# Side-chain edits in a minibinder against YncA

Target, the L-amino acid N-acyltransferase YncA from *Marininema*: MIIRKATIDDTSNIAKVQVESWRSTYSGFIPADYLDSLSLSEKEALWHKVISANKSSTYVVEIPSHQVIGFVNGGPEQTGAFPYSHELYAIYILKEYQQQGLGIRLFQELAKDGIHSFVVWVLAQNPSREFYKYLGGRKIATEMVTIGGVNLEEVAYGITLTKMK

Starting minibinder, 79 residues: QSLDDMDPFALQAVLRALRVYLGGRVIKTYDDPDDEDGPTVMSREDALRLVIGVLKRNFGDDWREMLEQAIAVVEKEQQ

At the site, the binder's first helix ran from a largely hydrophobic patch around target Trp47 and Tyr89 to the acidic pair Glu143 and Glu154. Its second helix lay against the target loop at Gln78 to Ala81, and its first strand paired with the target strand at Ile140 to Thr142. All structures and binding outcomes here were computed, not measured. Each candidate was made from, and compared with, the best design so far, called the parent.

## The first helix and its leading loop

The first candidate combined F9H and K28M, and its predicted affinity fell far below the parent's. Binder Phe9 had nestled among target Trp47, Val50, Asn73 and Tyr89. The smaller, more polar histidine kept Tyr89 and hydrogen-bonded to Asn73, but let go of the other two. In the binder's strand, Met28 and Tyr30 lacked the earlier backbone bonds to target Thr142 and Ile140. With both regions disturbed, neither edit could be blamed alone.

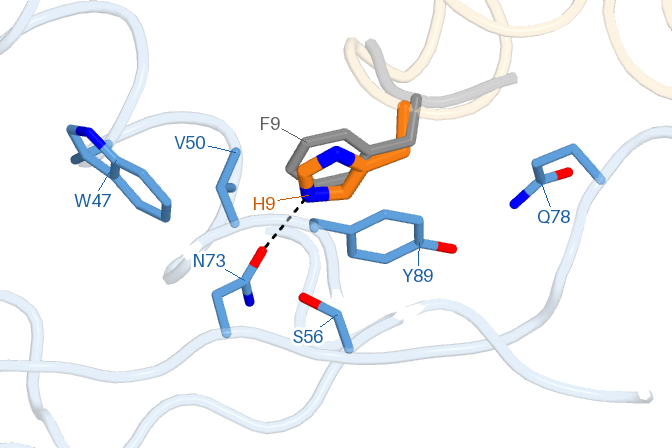
F9H, with the old side chain gray, the new one orange, and target residues including Trp47, Asn73 and Tyr89 blue. Here and below, any dashes link polar atoms that lie close in one sampled model; the discussion ignores those that don't recur across predictions.

According to the prediction, F9Q alone made the binder far worse at holding the target. The candidate could not be placed reliably, so its contacts were unknown. A flexible, polar amide was presumably a poor substitute for an aromatic ring in this hydrophobic patch.

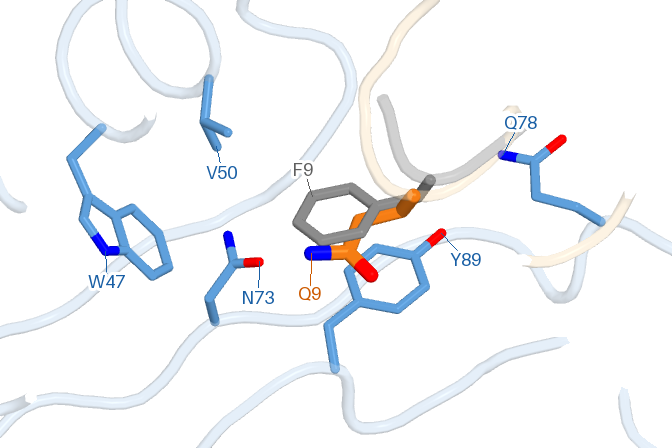
F9Q among target Trp47, Val50, Asn73 and Tyr89.

I read M6I as a non-event for predicted binding. This binder loop residue hydrogen-bonded to target Lys49 through its backbone, which isoleucine supplied just as methionine had. The parent was retained.

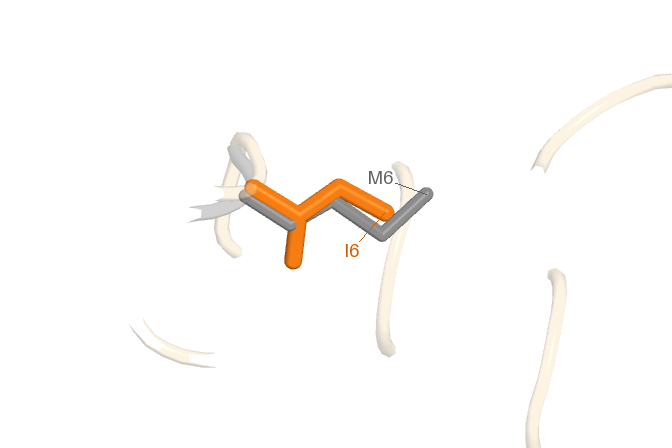
M6I, with no target residue close enough to draw.

When the binder underwent D4M, its complex was predicted to form about as readily, and the edit was not kept. This loop position also held target Lys49 by a backbone bond before and after, suggesting that the aspartate's charge contributed little.

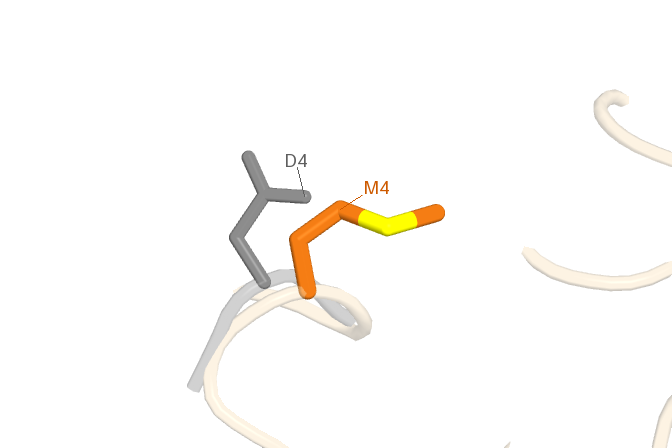
D4M, with no target residue within drawing range.

## The strand and the neighbouring helix

The predicted outcome of V26R with T29V was essentially no change, and the parent stood. Binder loop position 26 still only grazed target Thr142 to Met144, as strand position 29 did Phe82, Ile140 and Ala141. Nearby, binder Arg25 exchanged its salt bridge to target Glu143 for hydrogen bonds to Thr146 and the Met144 backbone, apparently an even trade.

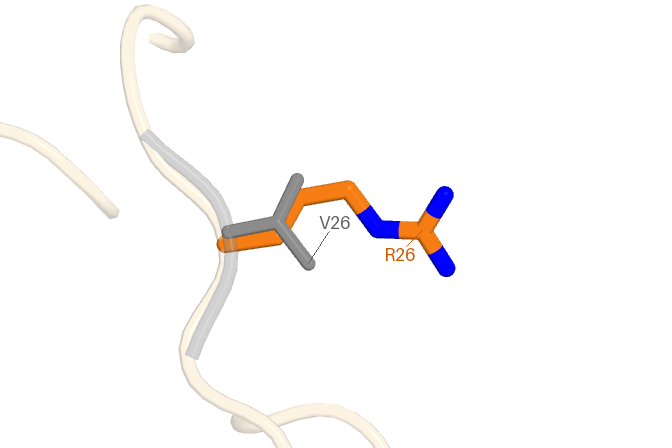
V26R, with no target residue near enough to show.

For modelled binding, F9Y with D31E was harmful. Binder Tyr9 kept target Val50 and Tyr89 and hydrogen-bonded to Asn73 but, like histidine, lost Trp47. In the loop after the binder's strand, Glu31 lacked the backbone bond that Asp31 had made to target Arg138. Either loss could have been responsible.

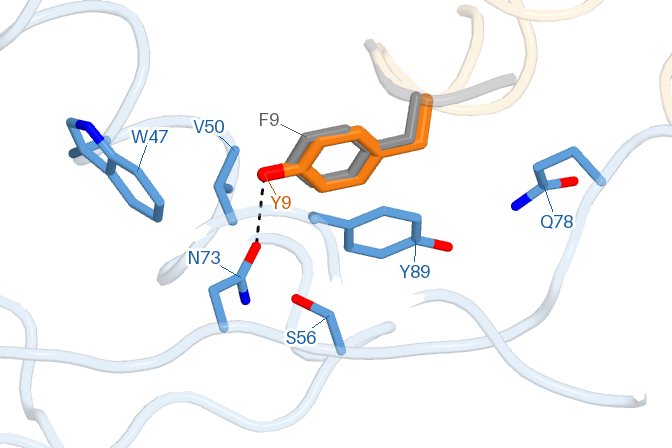
F9Y beside target Trp47, Val50, Asn73 and Tyr89.

Next came A10L, in the first helix, which sharply lowered predicted affinity. Leucine rested against target Gln78 as alanine had. Elsewhere, binder Arg16 added packing against target Glu143, and binder Arg25 made the exchange previously tolerated. These contacts did not explain the result, although the position may have had little room for bulk.

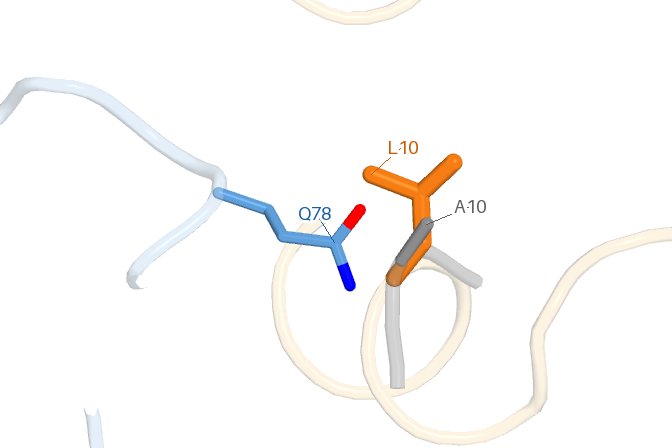
A10L next to target Gln78.

## The two helices and their flanking contacts

According to the prediction, L50Y with I52L made the binder better at holding the target, and this candidate became the parent. In the second helix, Tyr50 covered target Thr79 and Ala81 as leucine had, while position 52 had no lasting target contact in either form. Binder Ala13 newly met target Gln78. The broader ring may have fitted the loop better, or Leu52 may have adjusted the binder's own packing; the edits were not tested separately.

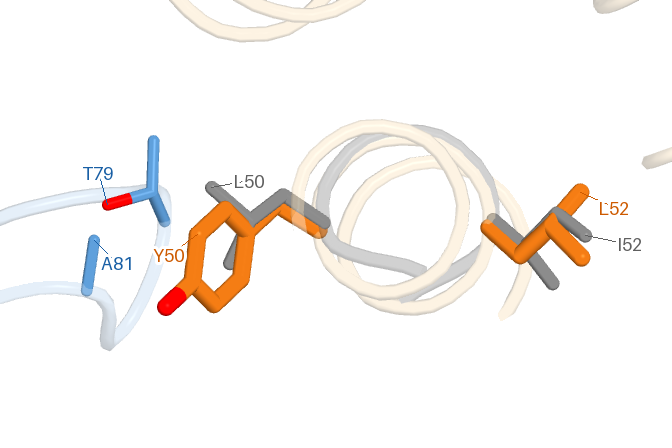
L50Y and I52L with target Thr79 and Ala81.

I took R16H with Y30M to be a large loss for predicted binding. No dependable model of the complex emerged. In the parent, first-helix Arg16 lay against target Trp121 and formed salt bridges with Glu143 and Glu154, while strand residue Tyr30 spanned target Lys139 to Thr142. A short, mostly neutral histidine would struggle to replace those bridges, and methionine lacks a flat ring, so either edit might have been costly.

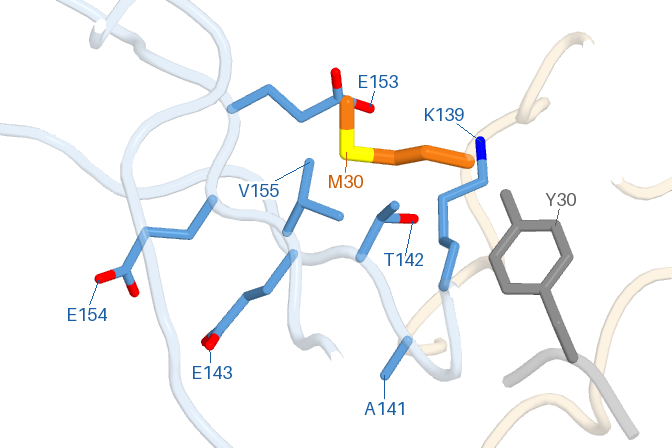
Y30M, laid onto the parent's pose, near target Lys139, Ala141, Thr142 and Glu143.

With D5E and P8A, the complex was expected to form far less readily. Binder Pro8, early in the first helix, had pressed against target Leu46 and Lys49, whereas alanine merely brushed Leu46. Loop position 5 stayed in marginal contact with target Lys49, and binder Arg25 traded its salt bridge for a bond to the target's Met144 backbone. Losing proline's packing and rigidity seemed the likelier cause, though it was not isolated.

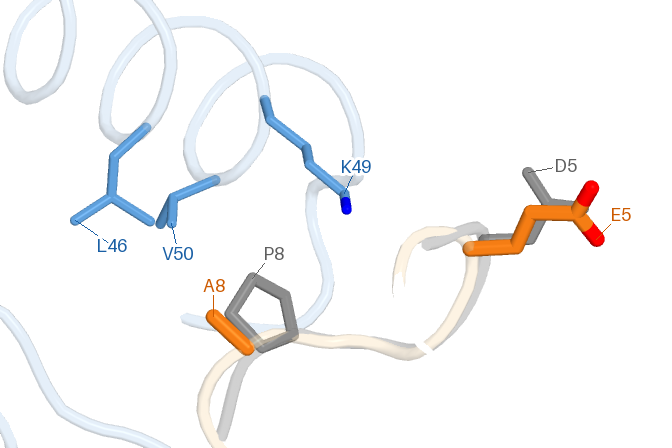
P8A and D5E with target Leu46, Lys49 and Val50.

## Around the target's Gln78 loop

The computed outcome of A17Y for engagement of the target was an improvement, and the edit was carried forward. Ala17 in the first helix had made no consistent contact, but tyrosine reached target Thr79. Binder Val54, in the second helix, also settled against target Gln78 and Thr79. The ring probably filled unused space and helped both helices close around the loop.

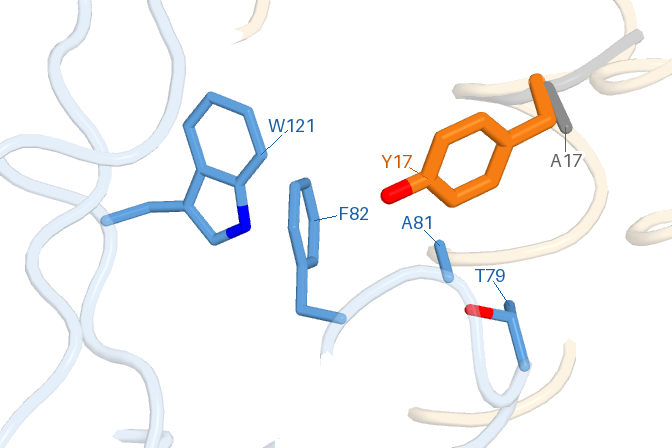
A17Y with target Thr79, Ala81, Phe82 and Trp121.

For predicted binding, A10K with Y50F was detrimental. Binder Lys10 added hydrogen bonds to target Gln78, and binder Tyr17 gained one to Thr79. Binder Phe50, lacking tyrosine's hydroxyl, kept target Thr79 but shifted from Ala81 to Gln78. Meanwhile, binder Val54 left the loop and Phe9 lost target Trp47. The new polar bonds apparently failed to repay the lost packing, whichever edit caused it.

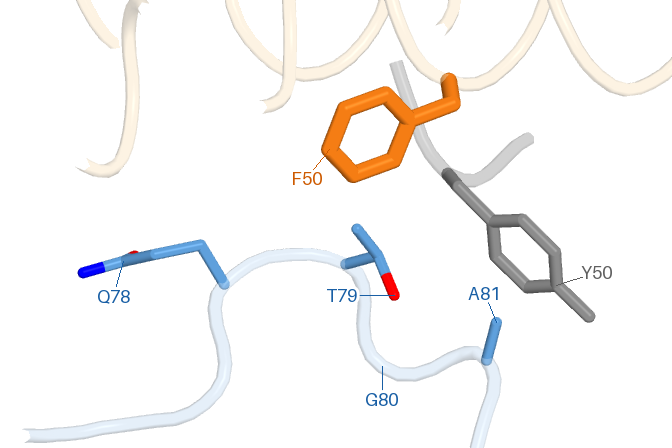
Y50F beside target Gln78, Thr79, Gly80 and Ala81.

The next candidate carried R57H, in the second helix, and its predicted affinity was neither clearly raised nor lowered. Arginine had hydrogen-bonded to both the backbone and side chain of target Gln78, while histidine made no stable contact. Those bonds seemed to be worth little, perhaps because water could replace them. The parent kept Arg57.

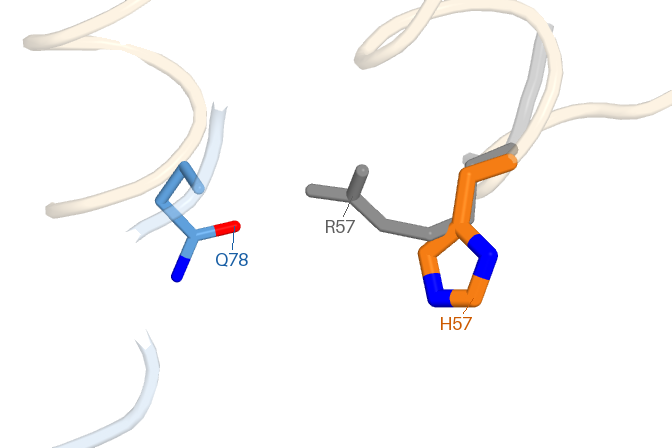
R57H near target Gln78.

## The paired strands

According to the prediction, Y30F left the binder about as good at holding the target, and it was not adopted. Phenylalanine preserved both the packing along target Lys139 to Thr142 and the backbone bond to Ile140, implying that the hydroxyl was dispensable.

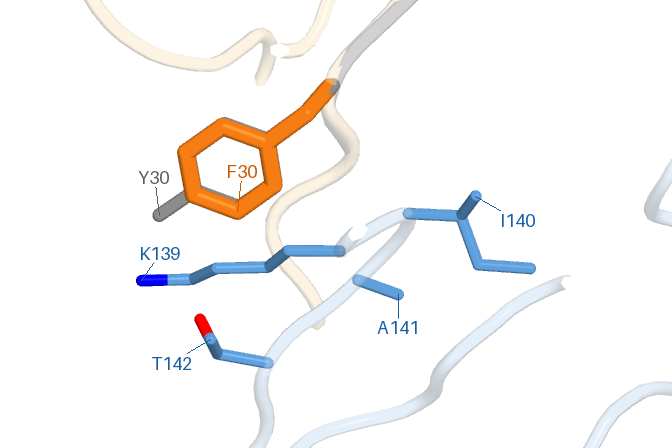
Y30F along target Lys139, Ile140, Ala141 and Thr142.

I regarded K28R as neutral for modelled binding, and the parent was unchanged. Both long, basic residues paired with target Thr142 backbone to backbone, which probably made them interchangeable.

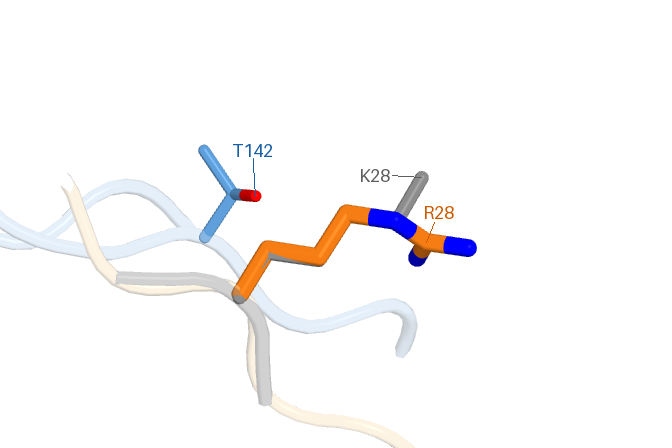
K28R opposite target Thr142.

When the binder underwent I27Y, its complex was predicted to form far less readily. In the loop before the strand, isoleucine had touched target Glu143; tyrosine also reached Trp121 and Ala141, and binder Val26 gained a backbone bond to target Met144. However, binder Ala13 and Val54 both lost target Gln78. The bulky ring may have levered the helices away from that residue.

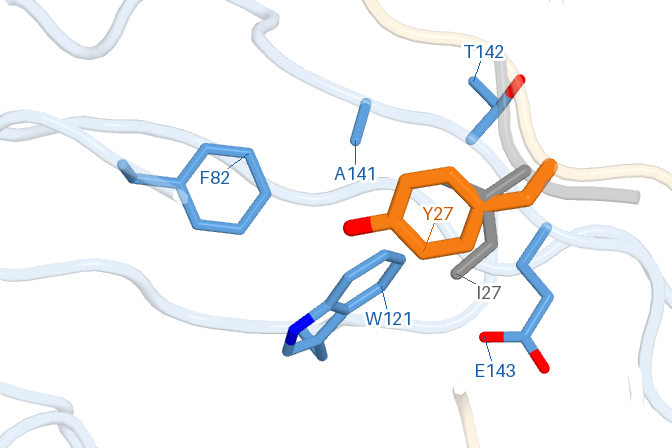
I27Y among target Phe82, Trp121, Ala141 and Glu143.

## The interface as a whole

The best design carried A17Y, L50Y and I52L, and was predicted to bind far better than the starting design, with a confidently modelled interface.

Final sequence: QSLDDMDPFALQAVLRYLRVYLGGRVIKTYDDPDDEDGPTVMSREDALRYVLGVLKRNFGDDWREMLEQAIAVVEKEQQ

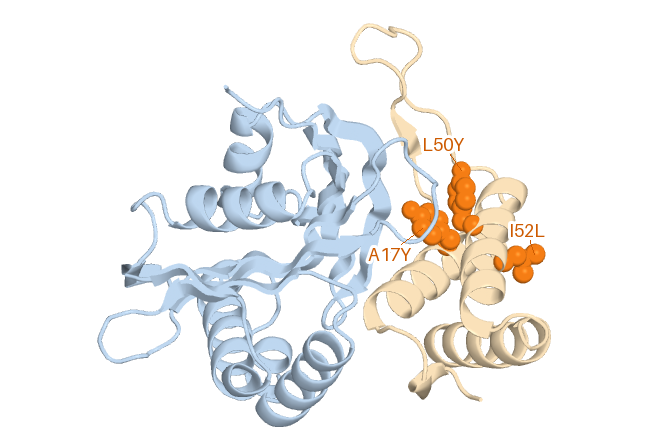
The final complex, with the target pale blue, the binder pale orange, and side chains differing from the start as orange spheres.

The predictions favored a first helix with Pro8 against target Leu46 and Lys49, a nonpolar aromatic Phe9 in the Trp47 patch, and a small residue at position 10. At target Thr79 they favored tyrosine at binder position 17, together with the jointly introduced Tyr50 and Leu52. They also supported keeping binder Arg16 at the target's acidic pair and an aromatic ring at binder position 30 on an intact strand pairing, although those two side chains were only removed together.

Binder positions 4, 6 and 28, which bonded through their backbones, accepted replacements that preserved those bonds, and positions 26, 29 and 57 tolerated the edits tried. The predictions disfavored polar groups at position 9, added bulk at 10 or 27, and new contacts gained at the expense of packing against target Trp47 or the Gln78 loop.